Reading a nanobody interface on a YolD-like protein

A binder for this site on the YolD-like protein from Bacillales faces mixed chemistry. Helices and strands present leucine, methionine and phenylalanine side chains close to lysines and acidic residues, so covering the nonpolar surface also means accommodating charges that prefer water.

The target sequence is: MAKTKTPTKKKEPKHPERDEFDLEEIANVLTEAMGEKQIKAFSIYKRDEPLEGTVANMDANTKLIHIKDRYMGIHKVHFLDILKVSDVE

The starting nanobody, a 119-residue VHH, is: EVQLVESGGGLVQPGGSLTLSCAASGFTIINELMAWYRQAPGKKRELVAGIDDDGDTDYMDSVKGRFTISRDNAKNSVYLQMNSLRAEDTAVYYCATPLITSSSVRLVWGQGTLVTVSS

Computed backbone of the complex, before any changes:
């Protein structure tokens, strides 16, 4: 029997909790991917599906990473919301 | 040169208070998310508190209500007010920011300041 969920008061983090080694790894991978124009898969906080594309720009003011998908769409994703960067299969 | 320098750590009794400071140089913090991390002996470094460029704050559960992060953009500095200190708050505290340019992302860390809570 599935539990009937009563709405609860909860405080969700604005960004996911991160180990500092994971943040360093993501920062290095983003920098390399942009410089070498690599196509990557980006796992994003609160998104079910990875975003695939290249790093087209990085905005120092907003902290948004601009990811261009294969259809030339631009997705602006906050650095702290990128959970994992992996190779495309 | 981009640099973060923490200060204000020390020895304090349980229930006491301390204010940590983080001075930034080589860049302005106006548009930066700034954070405090801490690392206790034998443990991984953990996020304690963050403050974004709009002033919105977030805290780890165990410090909510006791710690307050703040920023002073005119002094290019970030602060951590720590009240009702407990033994488990003993750690080296680090100020950090993800510094982004048009071509790179890197984490900038200070050298840390030690907080010891002991009777």
């Amino acid at each position: 029997m599935a539990k009937t969920k009563t709405p609860t008061k909860k405080k969700e983090p604005k960004h996911p909790e991160r180990d500092e080694f994971d943040l360093e790894e993501i920062a290095n991978v983003l920098t390399e991917a942009m410089g070498e124009k690599q196509i990557k898969a980006f796992s994003i906080y609160k998104r079910d599906e990875p975003l695939e594309g290249t790093v087209a720009n990085m905005d120092a003011n907003t902290k948004l990473i601009h990811i261009k998908d294969r259809y030339m769409g631009i997705h602006k994703v906050h650095f702290l919301d990128i959970l994992k960067v992996s190779d495309v299969e | 040169e981009v640099q973060l320098v923490e200060s204000g750590g020390g020895l304090v009794q349980p229930g006491g208070s301390l204010t940590l400071s983080c001075a930034a140089s080589g860049f302005t913090i106006i548009n930066e998310l700034m954070a405090w991390y801490r690392q206790a002996p034998g443990k991984k470094r953990e996020l304690v508190a963050g403050i974004d460029d709009d002033g919105d704050t977030d805290y780890m559960d165990s410090v909510k209500g006791r710690f307050t992060i703040s920023r002073d953009n005119a002094k290019n500095s970030v602060y951590l007010q720590m009240n009702s200190l407990r033994a488990e708050d003993t750690a080296v505290y680090y100020c950090a920011t993800p510094l982004i340019t048009s071509s790179s992302v890197r984490l900038v860390w200070g050298q840390g300041t030690l907080v010891t809570v002991s009777s």

Residues are numbered sequentially along each chain, not by an antibody scheme. Every structure here is computed, and each gain, loss or unchanged result is likewise an estimate rather than a measurement.

At the start, the binder's CDR3 lays Pro98, Ile100, Val105 and Leu107 across the surface around target Met58 and Phe79. Binder Glu32 in CDR1 forms a salt bridge with target Lys63, CDR2 aspartates pair with target Lys14, and the framework meets target Asp19, Glu20 and Glu24. Each round edits the best design so far, the parent, and is compared with it.

Round 1 makes Ile100Glu in CDR3, and the modelled interaction gets much weaker. The isoleucine rests against target Met58, Ala60 and Lys63, whereas the variant cannot be placed reliably. The nearby lysine apparently does not compensate for bringing a carboxylate onto a largely nonpolar patch.

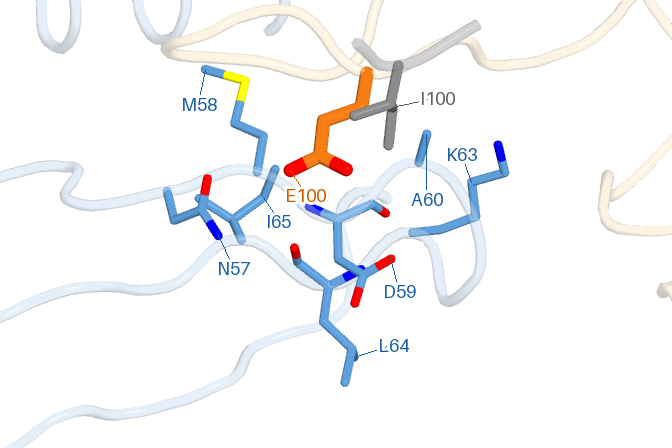
Ile100Glu laid onto the parent's pose, with the old side chain gray, the new one orange, and target residues including Met58, Ala60 and Lys63 blue. The close-ups each come from a single predicted structure, whose polar contacts are dashed; the text goes by what most predictions agree on, which may be fewer bonds.

Round 2 combines Asp58Ser in CDR2 with Ser102Asp and Ser103Gly in CDR3, giving a weaker modelled interaction. In the parent, binder Asp58 only grazes target Pro13, and both serines brush target Met34 and Met58. The variant's pose is uncertain, and such light contacts do not explain the loss or single out an edit.

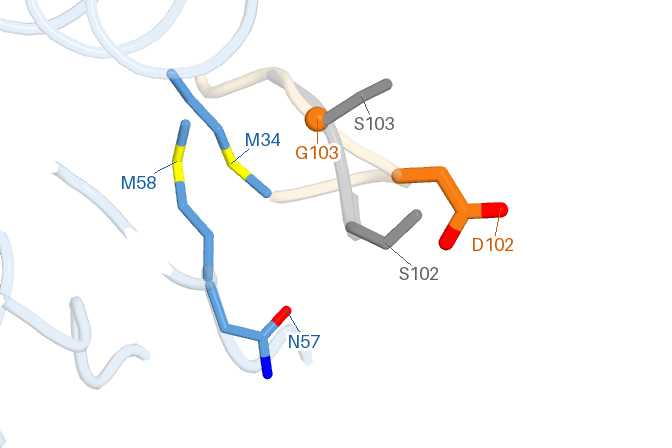
Ser102Asp and Ser103Gly beside target Met34, Asn57 and Met58.

With Ile100Asp in round 3, the modelled interaction weakens sharply. No dependable pose replaces the isoleucine's packing against target Met58, Ala60 and Lys63. Acids of both lengths fare alike, which suggests that the trouble is charge and lost nonpolar surface rather than reach.

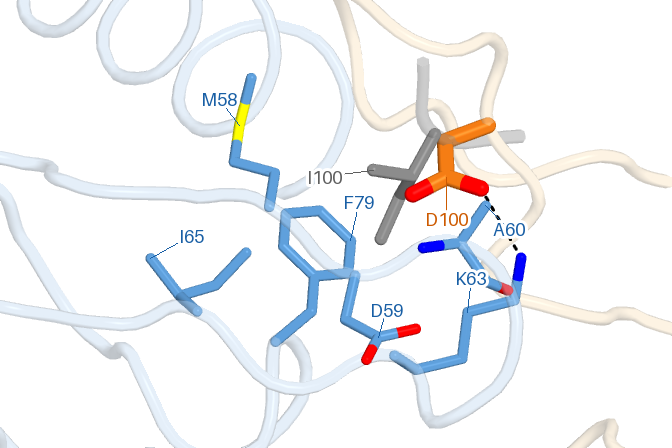
Ile100Asp among target Met58, Ala60, Lys63 and Ile65.

Round 4 tries Pro98Ile in CDR3, and the modelled interaction gets stronger. Proline lies against target Phe79, while isoleucine covers Leu80 as well. Binder Val105 also gains target Leu30, although binder Leu33 and Ser104 ease away from target Leu80 and Thr31, respectively. Fuller coverage of the nonpolar helical surface by CDR3 is the likely benefit. This design becomes the parent.

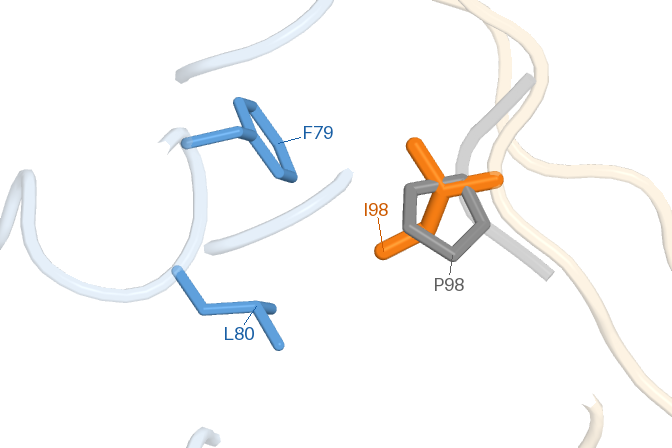
Pro98Ile next to target Phe79 and Leu80.

In round 5, the CDR3 edits Ile98Phe, Val105Phe and Leu107Asn leave the modelled interaction far weaker. All three parent residues meet target Phe79, and Val105 also fits among target Ala27, Leu30 and Met58. The variant has no trustworthy placement. The rings may crowd the site, and asparagine may sacrifice packing, but these effects cannot be separated.

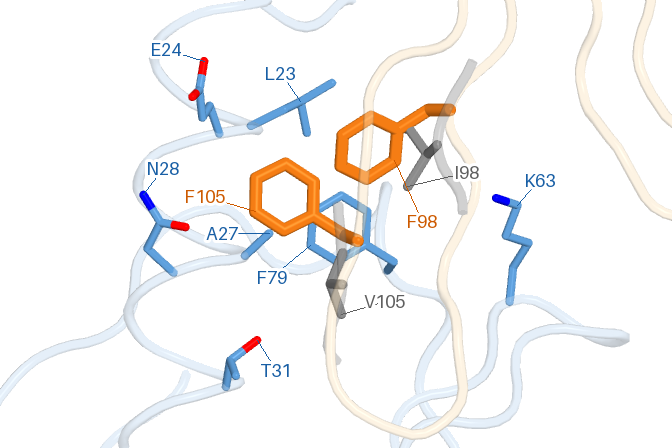
Ile98Phe and Val105Phe with target Ala27, Thr31, Lys63 and Phe79.

Round 6 brings Leu33Glu in CDR1, and the modelled interaction weakens. Leucine merely skims target Leu80, whereas glutamate lies along target Lys63 and hydrogen bonds to His78. The added contacts do not account for the decline, though stripping water from the carboxylate could cost more than they return in this parent.

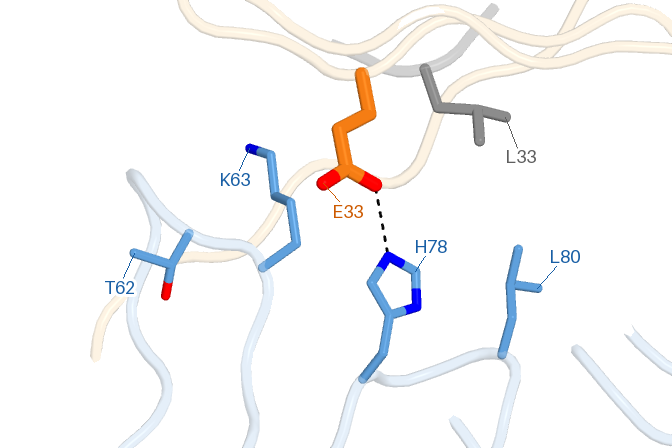
Leu33Glu near target Lys63, His78 and Leu80.

Leu107Phe, in CDR3, leaves the modelled interaction about the same in round 7. The ring keeps leucine's contacts with target Leu23 and Glu24 but gives up Phe79. A larger hydrophobic residue seems to be tolerated, and the parent stays as it is.

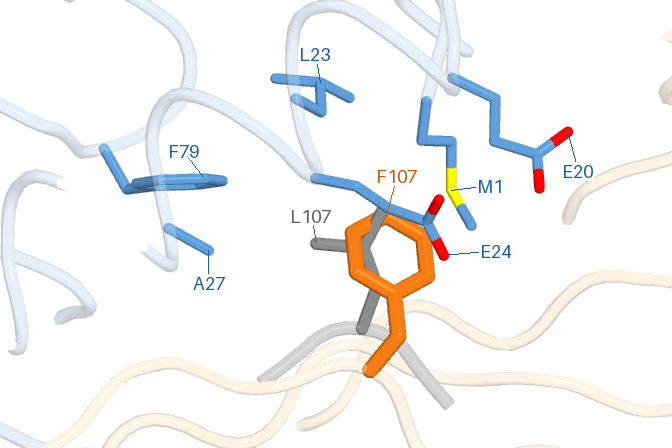
Leu107Phe alongside target Leu23, Glu24 and Phe79.

Round 8 introduces Glu32Asp, Ile100Thr and Leu107Asp, and the modelled interaction becomes much weaker. These edits shorten the salt-bridge partner of target Lys63, put a smaller polar residue by target Met58, and set an acid where leucine meets target Leu23, Glu24 and Phe79. Any of them could hurt, and the pose is too uncertain to show new contacts.

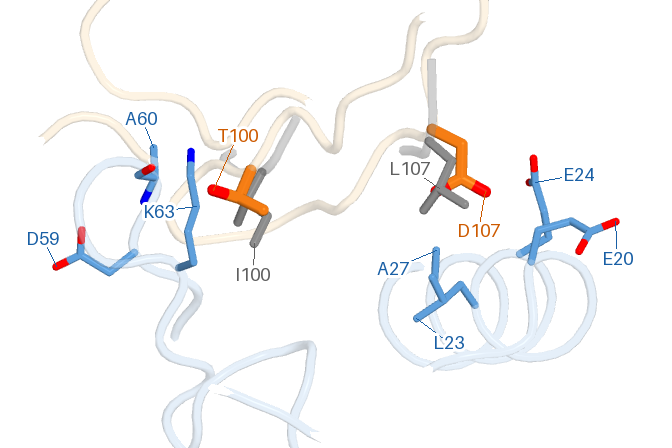
Ile100Thr and Leu107Asp laid onto the parent's pose, with target Leu23, Glu24, Ala60 and Lys63.

After Ile100Met in round 9, the modelled interaction is essentially unchanged. Methionine retains target Met58, Ala60 and Lys63 and extends to Ile65 and Phe79. Binder Ser102 gains a backbone hydrogen bond with target Met58, and binder Ser104 settles against target Thr31. The flexible nonpolar chain appears to fit, but the extra contacts bring no clear gain, and the edit is not kept.

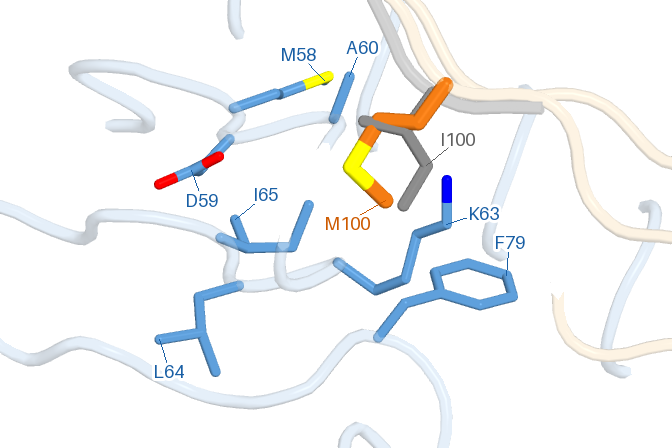
Ile100Met with target Met58, Ala60, Lys63, Ile65 and Phe79.

Round 10 tests Ser103Tyr in CDR3, and the modelled interaction holds roughly steady. Like serine, tyrosine only brushes target Thr31, Met34 and Met58, so the ring probably buries little. Elsewhere, a hydrogen bond forms between binder Asn31 and target Asn61, while that between binder Trp109 and target Glu24 disappears. The parent is retained.

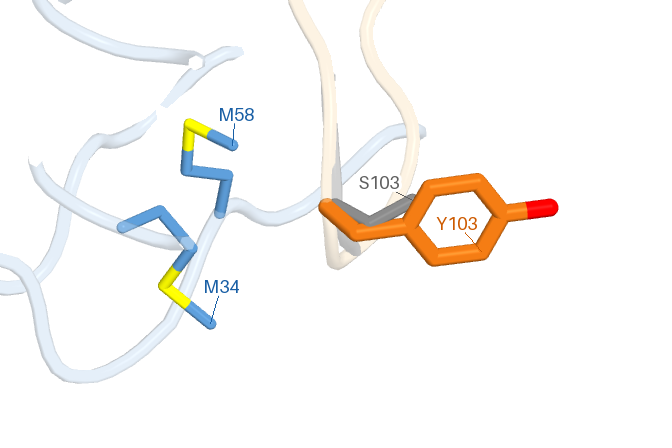
Ser103Tyr beside target Met34 and Met58.

Round 11 combines Leu33Glu, Ile100Met and Leu107Phe, and the modelled interaction gets much stronger. Binder residue 33 trades a glancing contact with target Leu80 for equally light ones with Asn61 and Lys63. Met100 adds target Ile65 to isoleucine's contacts, and Phe107 holds target Leu23, Glu24 and Phe79. The pose shifts: framework Lys44 now lies against target Glu17 and Arg18, and framework Arg45 makes a backbone hydrogen bond with that arginine, while binder Trp109 loses its hydrogen bond to target Glu24.

Singly, on this same parent, these edits are neutral or unfavorable. Their benefit therefore seems to depend on combination, perhaps through the new seating, and none can take the credit alone. All three join Ile98 in the new parent.

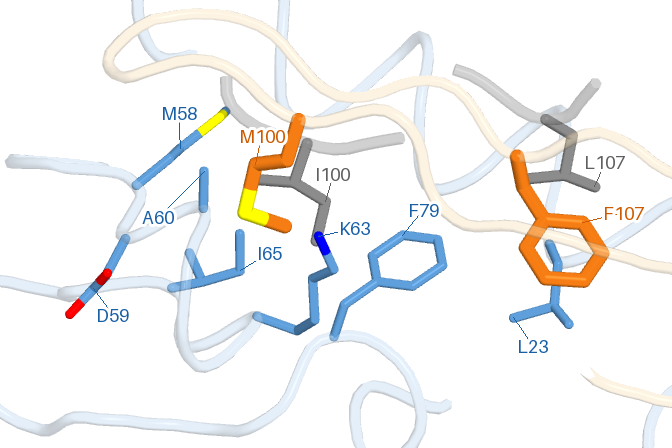
Ile100Met and Leu107Phe with target Leu23, Met58, Ile65 and Phe79.

Round 12 makes Glu33Ile, Met100Ile and Phe107Met, and the modelled interaction comes out far weaker. Binder Ile33 picks up target Leu80, but Ile100 falls short of target Ile65, and Met107 keeps only target Glu24. The pose moves, and the framework contacts with target Glu17 and Arg18 are lost. This fits the idea that the parent's trio works together, and that hydrophobicity alone is not enough.

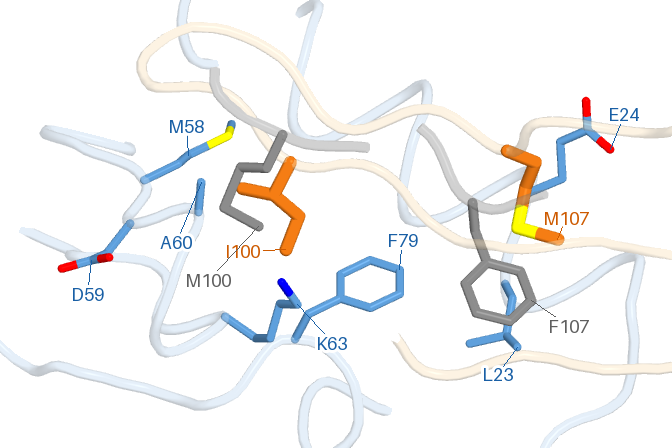
Met100Ile and Phe107Met near target Leu23, Glu24, Met58 and Phe79.

Ser104Asn in CDR3 makes the modelled interaction weaker in round 13. Serine sits at the fringe of target Thr31 and Met58, while asparagine presses against the threonine and hydrogen bonds to it. The contacts do not explain the loss, though a cost in desolvation or loop shape is possible.

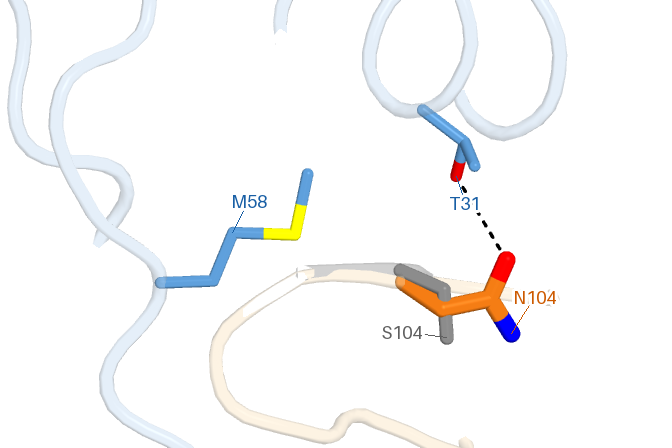
Ser104Asn next to target Thr31 and Met58.

In round 14, Ile98Trp produces no appreciable change in the modelled interaction. The indole keeps target Lys63, Phe79 and Leu80 and adds His78. The binder shifts, gaining among other contacts a salt bridge from its Asp54 to target Lys14, but releasing target Glu17 and Arg18. Gains and losses may cancel, and the parent keeps isoleucine.

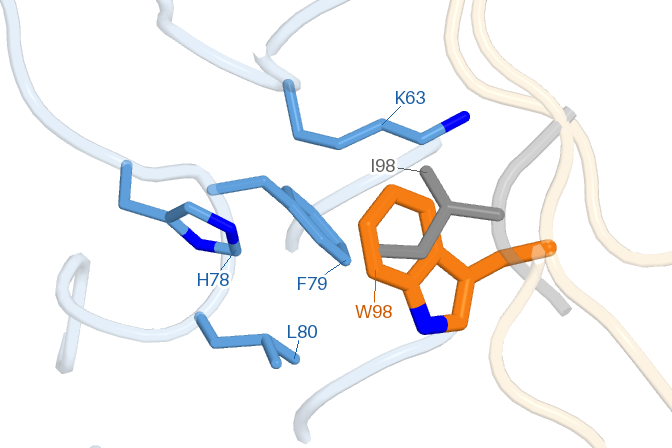
Ile98Trp among target Lys63, His78, Phe79 and Leu80.

Round 15 applies Ile98Thr, Ser104Thr and Val105Trp, which weaken the modelled interaction greatly. The variant cannot be positioned with confidence. Thr98 offers less nonpolar surface to target Phe79 and Leu80, and tryptophan may overfill valine's niche by target Ala27, Leu30 and Met58. Replacing the lightly engaged Ser104 could also contribute.

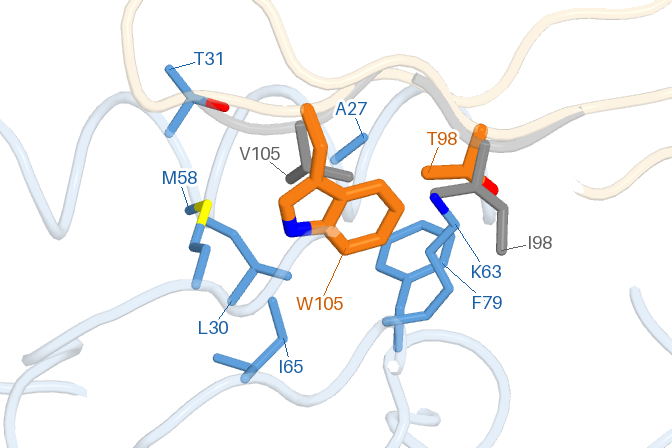
Ile98Thr and Val105Trp laid onto the parent's pose, with target Ala27, Leu30, Met58 and Phe79.

With the CDR3 edits Met100Trp, Ser103Val and Arg106Tyr in round 16, the modelled interaction gets much weaker. Trp100 adds target Phe79 to methionine's contacts, Val103 meets target Met34 as serine does, and residue 106 still only grazes target Ala27. The pose shifts, and despite some new contacts elsewhere, binder Glu32 loses its salt bridge to target Lys63 and binder Lys44 leaves target Glu17 and Arg18. Added bulk may displace the binder, but no edit is isolated.

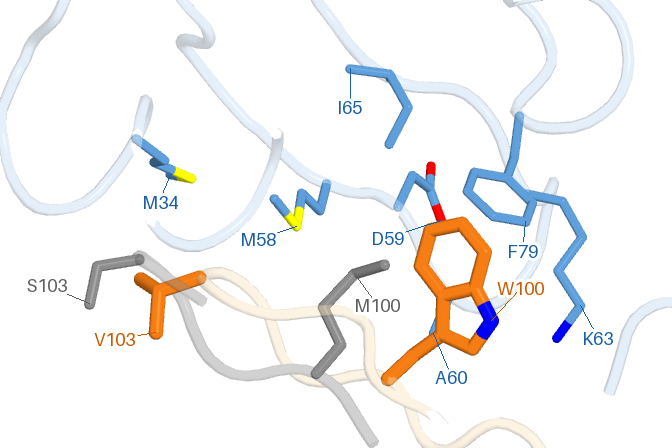
Met100Trp and Ser103Val with target Met34, Met58, Lys63 and Phe79.

The best design overall comes from round 11 and carries Leu33Glu, Pro98Ile, Ile100Met and Leu107Phe. Its interface is predicted with confidence, and its modelled interaction is much stronger than that of the starting nanobody.

Its sequence is: EVQLVESGGGLVQPGGSLTLSCAASGFTIINEEMAWYRQAPGKKRELVAGIDDDGDTDYMDSVKGRFTISRDNAKNSVYLQMNSLRAEDTAVYYCATILMTSSSVRFVWGQGTLVTVSS

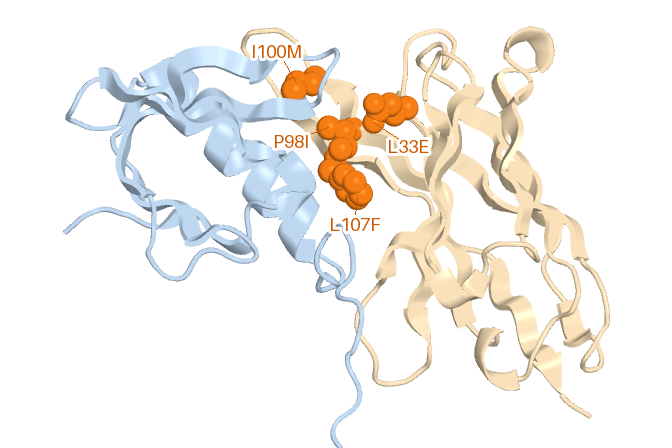
The whole final complex, with the target pale blue, the binder pale orange, and side chains that differ from the start as orange spheres.

The predictions favor a binder whose CDR3 fits nonpolar side chains around target Met58 and Phe79. Binder position 98 suits isoleucine, which reaches target Leu80, and tolerates tryptophan. Position 100 suits isoleucine or methionine, and 107 leucine or phenylalanine, with Met100 and Phe107 doing best together with Glu33. Valine remains the choice at 105, where its backbone hydrogen bonds to target Thr31. Around this core, the favored pose pairs binder Glu32 with target Lys63, binder Asp58 with target Lys14, and framework Lys44 and Arg45 with the target loop from Glu17 to Glu20.

The predictions argue most clearly against an acid at binder position 100, and also against asparagine at 104. Large rings at 100 or 105 and polar residues at 98 or 107 look unfavorable too, though only combined edits support this. An extra contact or hydrogen bond is by itself a poor guide on this surface, so edits are best judged together and by how the whole binder sits.